# Tuning a Minibinder Against an ARID Domain-Containing Protein

The target is an ARID domain-containing protein from Spiralia; the sequence shown may be just one domain of it.

Target sequence: LKQLYELSDDPKRKNFLDDLFSFMQKRGTPVNRIPIMAKQTLDLYELFQLVVSKGGLVEVINKKLWREVTKGLNLPSSITSAAFTLRTQYMKYLYPYECERLKLSTLSELQYAVDGNR

Starting binder sequence: SEEDEFRRRLFARKYKEEMIEVLREALGLPDEEFEEIIELIEEWIPYYSEEDAEELRRLIESVKEAYARQ

A model of the two together, with the target as the first chain:
Amino acid sequence: LKQLYELSDDPKRKNFLDDLFSFMQKRGTPVNRIPIMAKQTLDLYELFQLVVSKGGLVEVINKKLWREVTKGLNLPSSITSAAFTLRTQYMKYLYPYECERLKLSTLSELQYAVDGNR
Amino acid sequence: SEEDEFRRRLFARKYKEEMIEVLREALGLPDEEFEEIIELIEEWIPYYSEEDAEELRRLIESVKEAYARQ
Repeated sequence: LKQLYELSDDPKRKNFLDDLFSFMQKRGTPVNRIPIMAKQTLDLYELFQLVVSKGGLVEVINKKLWREVTKGLNLPSSITSAAFTLRTQYMKYLYPYECERLKLSTLSELQYAVDGNR
Repeated sequence: SEEDEFRRRLFARKYKEEMIEVLREALGLPDEEFEEIIELIEEWIPYYSEEDAEELRRLIESVKEAYARQ
């Protein structure tokens, strides 16, 4: 996990990662390994900031913004594979934290976004 | 938790077709990326119906075999 702390000099990165890992451990879903994408450490801090800047996971799903998130992370993967990976990893590592700390959506809103995207 | 399980089943059901497309595209990935994608997809198998899970397992096996022959 140390690699995540070293991805930039932003002092807010350490504060975010400390809080995220503590939260997930107390929740019983500890972050035990570094998420990797395209041979690169997936930058959970930058991913979180990008999704939150767009209104949170539910807004990204509703407005189909995964391409913009992928571009913001400078990932070389295809759009299909990259969007799938980012969405599943956000759901796994970041969405519970987003709900608790920022309350940008509820379970009902997520369900509606997933079921009702027509 | 129950909410986590519900969210994962909902998510899995909605994105099954995308997961299949990702599996087919995986044949063109470098070895490390192929392994990562397969592991990610396999994590989601428990959240599908038995019928869909069996279909996905067969596809995964087929893709692994095709990849190994390259």

Every structure and every change in binding described here is computed by a structure prediction model; nothing has been measured in the lab.

## Step 1: L40T

The first swap replaces Leu40, on the binder's second helix, with threonine. In the starting design, which is the first incumbent, Leu40 rests against the target's Phe84 and Thr85.

Put simply, L40T is predicted to make this binder stick to the target just as before. The incumbent stays. Thr40 only grazes Phe84, Thr88 and Gln89, as expected of a smaller, more polar side chain. Elsewhere, binder Glu36 gains contact with the target's Pro35 and binder Trp44 with Met91, which may make up for the loss.

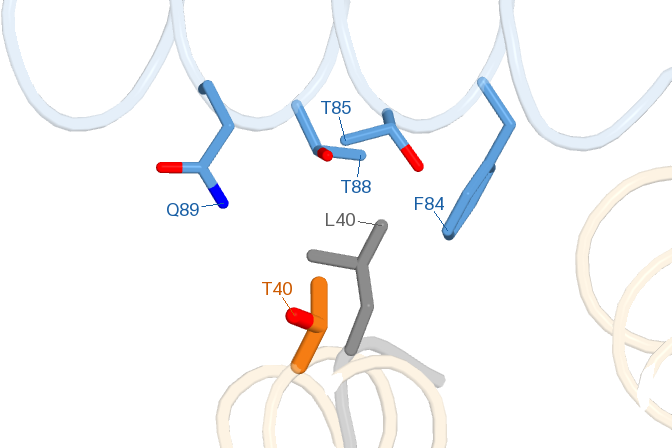
L40T, with the old side chain in gray, the new one in orange and the target's Phe84, Thr85, Thr88 and Gln89 in blue. Each close-up shows one of several predicted models, with close polar atoms joined by dashes; the discussion ignores those that don't recur across predictions.

## Step 2: E3L

Glu3 sits near the start of the binder's first helix, where it lies against the target's Leu107. This swap trades its charged side chain for leucine, a greasy one.

Model output for E3L: impaired predicted binding to the target. The incumbent stays. The model doesn't settle on a reliable position for Leu3. A greasy side chain might be expected to suit Leu107, so the contacts don't explain this result.

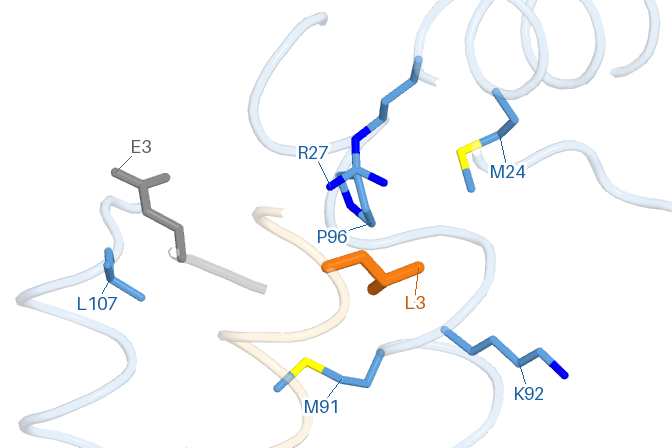
E3L, laid onto the earlier design's pose, near the target's Arg27, Met91, Pro96 and Leu107.

## Step 3: E25K

Glu25 lies toward the far end of helix 1, against the target's Thr80. The swap to lysine reverses its charge.

Following E25K, the binder–target complex shows unchanged predicted binding, so the incumbent stays. Lys25 has no lasting contact with the target. Around it, binder Glu36 now hydrogen-bonds to the backbone of the target's Lys39, Leu40 reaches Gln89 and Trp44 reaches Met91, while Leu10 loses Val114. Thr80 carries no charge, which may be why reversing the charge here matters so little.

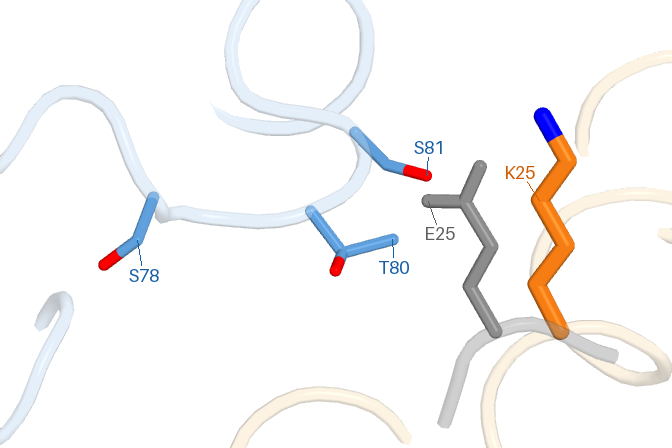
E25K beside the target's Ser78, Thr80 and Ser81.

## Step 4: E18R + E33F

Two swaps arrive together. Glu18, midway along helix 1, lies against the target's Phe84 and forms a salt bridge with Arg87. Glu33, on helix 2, touches Ala38. They become arginine and phenylalanine.

Put simply, E18R + E33F is predicted to make this binder stick to the target far less tightly. The incumbent stays. Neither new side chain has a trustworthy position. Arg18 would bring a positive charge toward the positive Arg87, a likely problem, but the pair doesn't show how much Phe33 contributes.

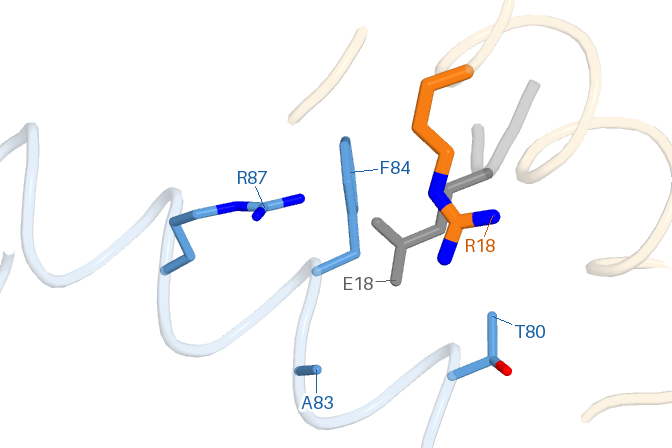
E18R, from the paired step, near the target's Thr80, Ala83, Phe84 and Arg87.

## Step 5: E21Q

Glu21, on helix 1, rests on the target's Thr80. Glutamine keeps nearly the same size and shape but drops the negative charge.

Model output for E21Q: unaltered predicted binding to the target. The incumbent stays. Gln21 has no steady contact with the target, yet nothing appears to suffer. With only the uncharged Thr80 as its partner, the lost charge probably had little to do here.

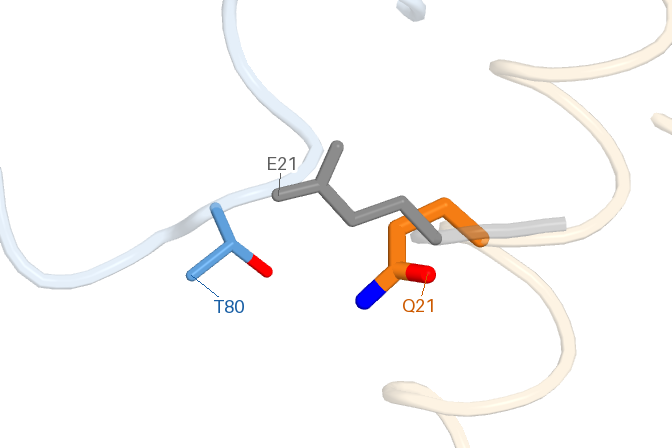
E21Q beside the target's Thr80.

## Step 6: R7S + E39D

Arg7, on helix 1, lies along the target's Met91, Tyr95, Leu107 and Leu110, with its positive charge uncomfortably close to Arg27. Glu39, on helix 2, forms a salt bridge with Arg33. The swaps are to serine and aspartate.

Following R7S + E39D, the binder–target complex shows unchanged predicted binding, and the incumbent stays. Ser7 gives up the broad contact for a hydrogen bond to Gln111. Asp39, one carbon shorter than glutamate, just grazes Arg33, and binder Phe6 loses Leu107. Relief from the clash of charges with Arg27 may offset some of these losses, though the pair can't separate the effects.

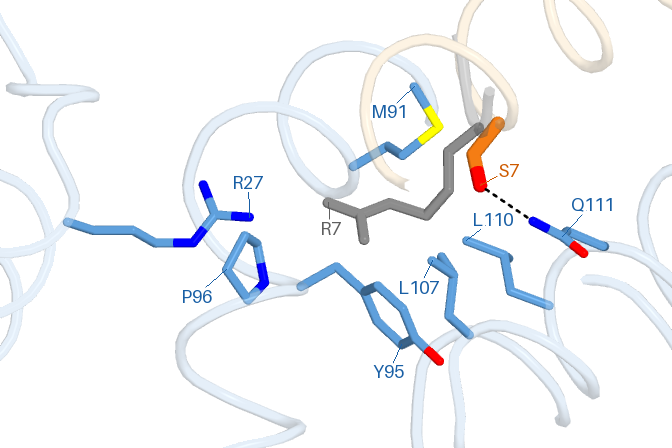
R7S, from the paired step, near the target's Arg27, Met91, Tyr95, Leu107, Leu110 and Gln111.

## Step 7: E32T

Glu32, early in helix 2, touches the target's Lys39. Threonine is shorter and uncharged.

Put simply, E32T is predicted to make this binder stick to the target just as before, so the incumbent stays. Thr32 makes only slight contact with Lys39, while binder Phe11 gains contact with Val114. Glu32 had no salt bridge with Lys39 to lose, which fits the flat result.

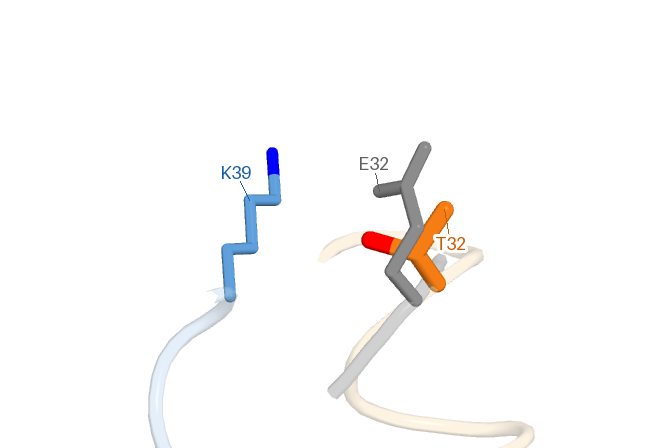
E32T beside the target's Lys39.

## Step 8: E18D + E43N

Glu18 returns, still contacting Phe84 and paired with Arg87. This time it becomes aspartate, which keeps the charge on a shorter side chain. Its companion, Glu43 on helix 2, forms a salt bridge with the target's Lys92 and becomes asparagine, which is uncharged.

Model output for E18D + E43N: severely impaired predicted binding to the target. The incumbent stays, and neither new residue is placed with confidence. Asp18 may be too short to serve both Phe84 and Arg87, and Asn43 can't keep a salt bridge with Lys92. Either loss could matter.

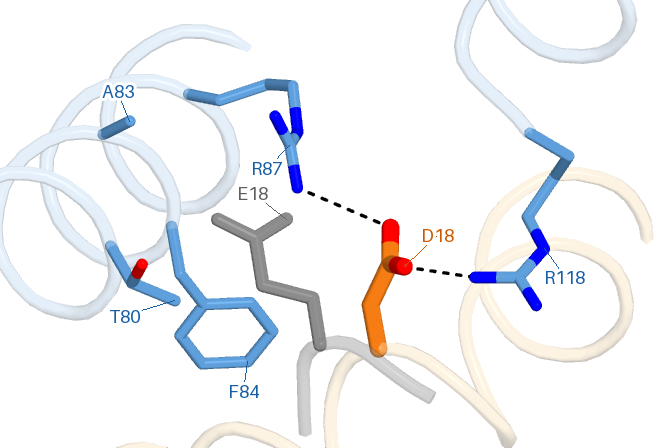
E18D, from the paired step, near the target's Thr80, Phe84, Arg87 and Arg118.

## Step 9: E39R

Glu39 is tried again, now alone. Its salt bridge with the target's Arg33 is replaced by an arginine facing an arginine.

Following E39R, the binder–target complex shows improved predicted binding. This design becomes the new incumbent, carrying Arg39 forward. Arg39 lies against Arg33 despite their like charges, and binder Phe11 gains contact with Val114. Simple charge pairing would predict the opposite, so the contacts leave this gain unexplained.

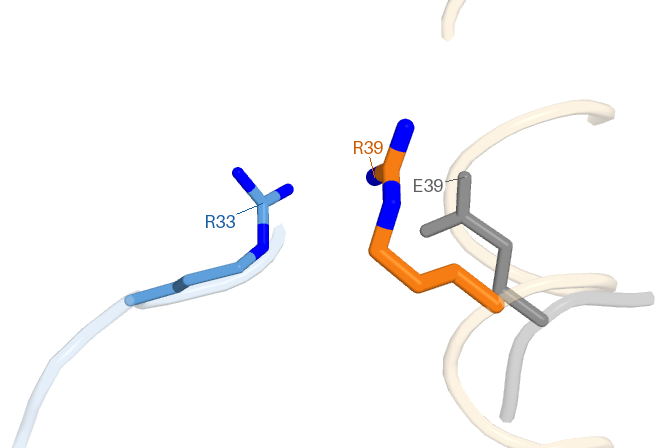
E39R beside the target's Arg33.

## Step 10: K14H + I37R

Lys14, on helix 1, rests on the target's Val114, Asn117 and Arg118, and its side chain hydrogen-bonds to the backbone of Val114 and Asn117. Ile37, on helix 2, merely brushes Ser81 and Thr85. They become histidine and arginine.

Put simply, K14H + I37R is predicted to make this binder stick to the target less tightly. The incumbent stays. His14 holds Val114 and gains Asp115, including a hydrogen bond, but loses Asn117 and Arg118. Arg37 hydrogen-bonds to Ser81. Meanwhile, Phe11 loses Leu110 and Glu25 loses its hydrogen bonds to Thr80. Histidine's shorter reach may contribute, but the swaps aren't separated.

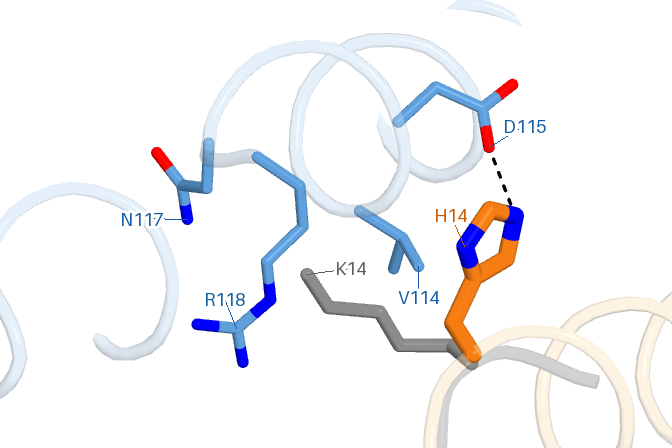
K14H, from the paired step, near the target's Val114, Asp115, Asn117 and Arg118.

## Step 11: F6H + E18N

Phe6, near the start of helix 1, lies against the target's Leu107 and Gln111. Glu18 contacts Thr80 and Phe84 and keeps its salt bridge with Arg87. The swaps are to histidine and asparagine.

Model output for F6H + E18N: badly impaired predicted binding to the target. The incumbent stays. Neither replacement has a dependable position. Histidine is more polar than phenylalanine beside Leu107, and asparagine lacks the charge to pair with Arg87; both are plausible costs, and they can't be told apart.

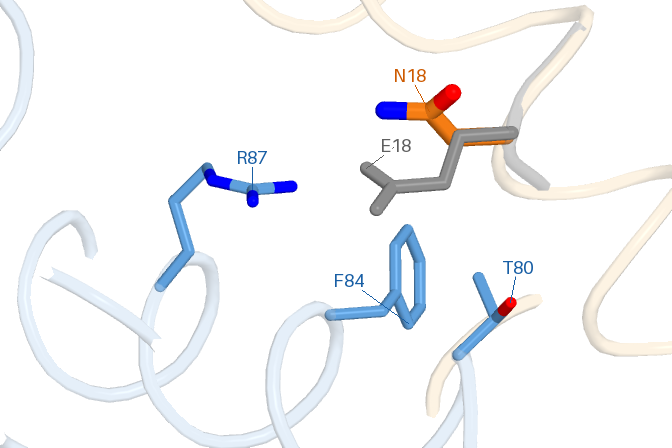
E18N, from the paired step, laid onto the earlier design's pose near the target's Thr80, Phe84 and Arg87.

## Step 12: F11W + E18M

Phe11, on helix 1, fits among the target's Arg87, Met91, Leu110 and Val114. It becomes tryptophan, which is larger, while Glu18, still paired with Arg87, becomes methionine.

Following F11W + E18M, the binder–target complex shows strongly impaired predicted binding. The incumbent stays. Again, the model commits to no position for either side chain. Tryptophan may be too bulky for the space phenylalanine fills, and methionine can't form the salt bridge, but their shares remain unknown.

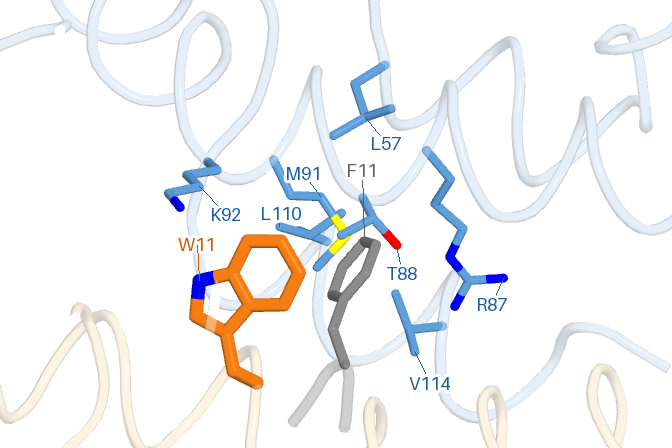
F11W, from the paired step, near the target's Arg87, Met91, Leu110 and Val114.

## Step 13: R7E + K14E

Both swaps turn a positive side chain negative. Arg7 still lies along Met91, Tyr95, Leu107 and Leu110, near the like-charged Arg27. Lys14 still holds Val114, Asn117 and Arg118.

Put simply, R7E + K14E is predicted to make this binder stick to the target far less tightly. The incumbent stays. Glu7 keeps only Met91 and Leu107. Glu14 keeps Val114 but now sits near the negative Asp115, a likely source of repulsion. Contacts from Phe6, Glu18 and Glu21 thin out too.

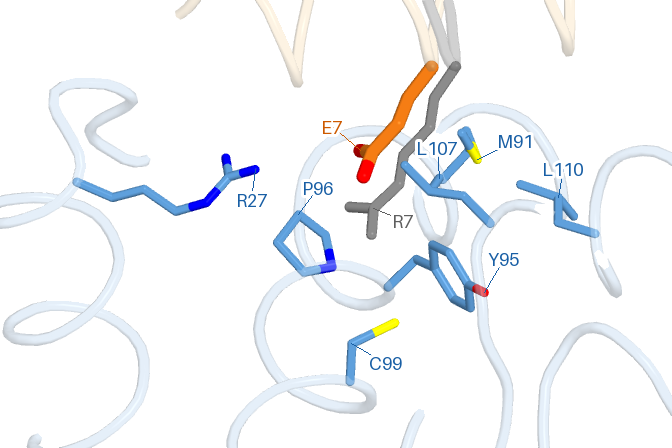
R7E, from the paired step, near the target's Arg27, Met91, Tyr95, Leu107 and Leu110.

## Step 14: R7M + I37V

Arg7 changes once more, to methionine: long and flexible like arginine, but uncharged. With it, Ile37, which makes only light contact with Ser81 and Thr85, becomes the slightly smaller valine.

Model output for R7M + I37V: improved predicted binding to the target. Both swaps carry forward in the new incumbent. Met7 keeps all four of arginine's neighbors, Met91, Tyr95, Leu107 and Leu110, without a positive charge near Arg27, which probably helps. Val37 grazes only Ser81, so its part is likely small, though it isn't tested alone.

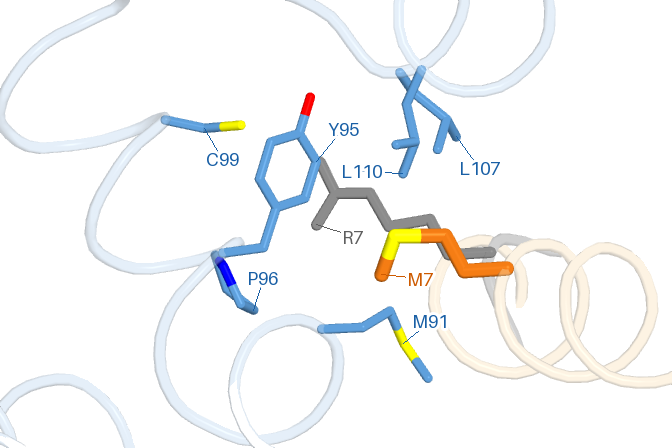
R7M, from the paired step, near the target's Met91, Tyr95, Leu107 and Leu110.

## Step 15: K14Y + E36Q

Lys14 now contacts Val114 and hydrogen-bonds to the backbone of Arg118. Glu36, on helix 2, forms a salt bridge with Arg33 and touches Pro35. They become tyrosine and glutamine.

Following K14Y + E36Q, the binder–target complex shows impaired predicted binding, so the incumbent stays. Tyr14 rests on Val114 and Asn117 but loses the hydrogen bond. Gln36 keeps Pro35 and hydrogen-bonds to the backbone of Ile36, but without a charge it can't keep the salt bridge. Phe11 also loses Arg87 and Val114. Any of these losses could contribute.

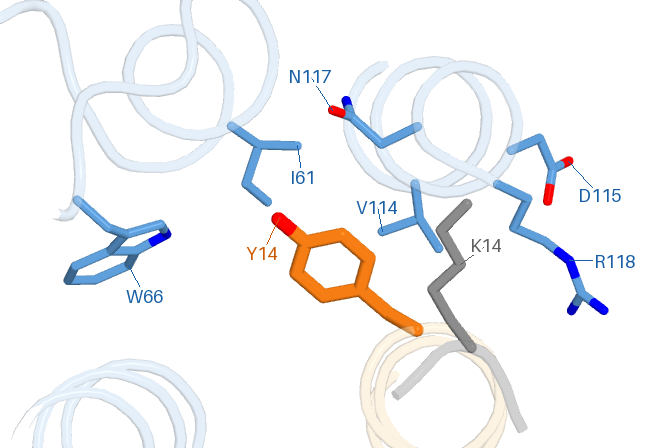
K14Y, from the paired step, near the target's Val114, Asp115, Asn117 and Arg118.

## Step 16: L10H + R39D

Leu10, on helix 1, lies against the target's Gln111 and Val114. It becomes histidine, while Arg39, carried forward earlier and resting on Arg33, becomes aspartate.

Put simply, L10H + R39D is predicted to make this binder stick to the target much less tightly. The incumbent stays. His10 keeps both neighbors and adds a hydrogen bond to Asp115, but binder Arg13 loses its salt bridge with that same residue. Asp39 finds no steady partner. The new bond may come at the old one's expense.

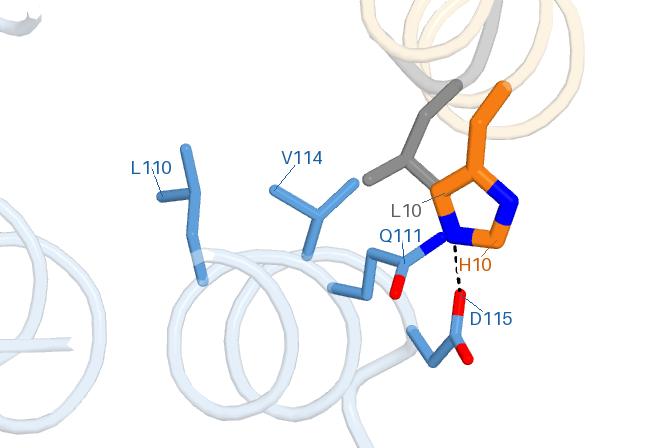
L10H, from the paired step, near the target's Leu110, Gln111, Val114 and Asp115.

## Step 17: Y15Q

Tyr15, on helix 1, lies against the target's Arg87. Glutamine is smaller and loses the aromatic ring but stays polar.

Model output for Y15Q: greatly improved predicted binding to the target. This design becomes the incumbent. Gln15 hydrogen-bonds to Arg87, a fitting match between polar and charged groups. Elsewhere, Glu3 gains a salt bridge with Arg27, Leu10 reaches Leu110 and Phe11 reaches Ile61, though Glu33 loses a hydrogen bond to the backbone of Lys39. The smaller side chain may let helix 1 settle more closely.

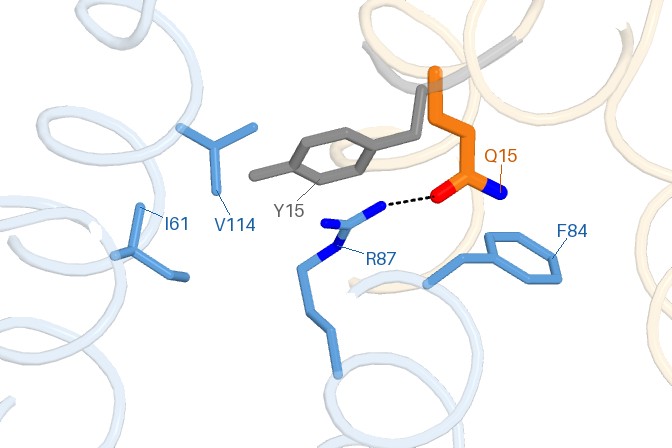
Y15Q near the target's Ile61, Phe84, Arg87 and Val114.

## The best design

The last incumbent is the best design overall, predicted to bind far better than the start. It carries R7M, Y15Q, I37V and E39R.

Final binder sequence: SEEDEFMRRLFARKQKEEMIEVLREALGLPDEEFEEVIRLIEEWIPYYSEEDAEELRRLIESVKEAYARQ

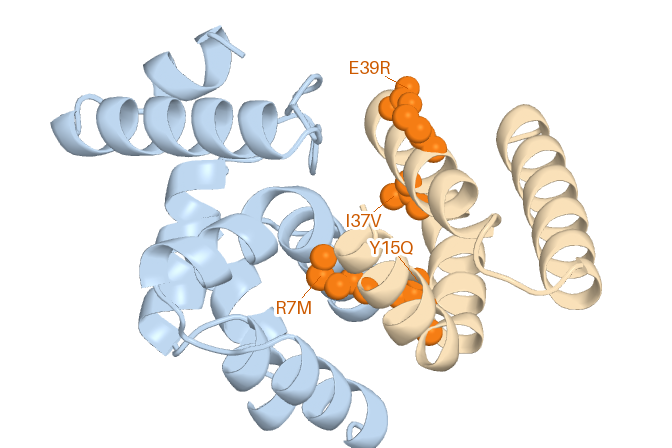
The whole final complex, with the target in pale blue, the binder in pale orange and the side chains that differ from the start as orange spheres.

## What this target wants from a binder

The predictions favor a first helix with a greasy face. Phe6, Met7, Leu10 and Phe11 cover the target's Met91, Leu107, Leu110 and Val114. At position 7, a long, uncharged side chain looks best, although methionine arrived with I37V. Histidine at 6 or 10 and tryptophan at 11 appear only in pairs that fare far worse, so they are best avoided, with some doubt.

Around that face, charges need suitable partners. Asp4 and Glu3 pair with Arg27, Arg13 with Asp115, and Glu43 with Lys92. Glu18 deserves the most caution: arginine, aspartate, asparagine and methionine all coincide with large predicted losses, though always beside a second swap. Keeping glutamate there, facing Phe84 and Arg87, is the safer choice. Lys14 also seems worth keeping near Val114 and Asp115, since every pair that replaces it does worse.

Position 15 gives the clearest lesson, because its swap is tested alone: a polar glutamine facing Arg87 is strongly favored over tyrosine. Arginine at 39 is also favored on its own, but its closeness to Arg33 doesn't explain why, so it shouldn't be taken as a rule for pairing like charges.

Positions 21, 25, 32 and 40 tolerate the single swaps tried, which makes them reasonable places to vary for other purposes.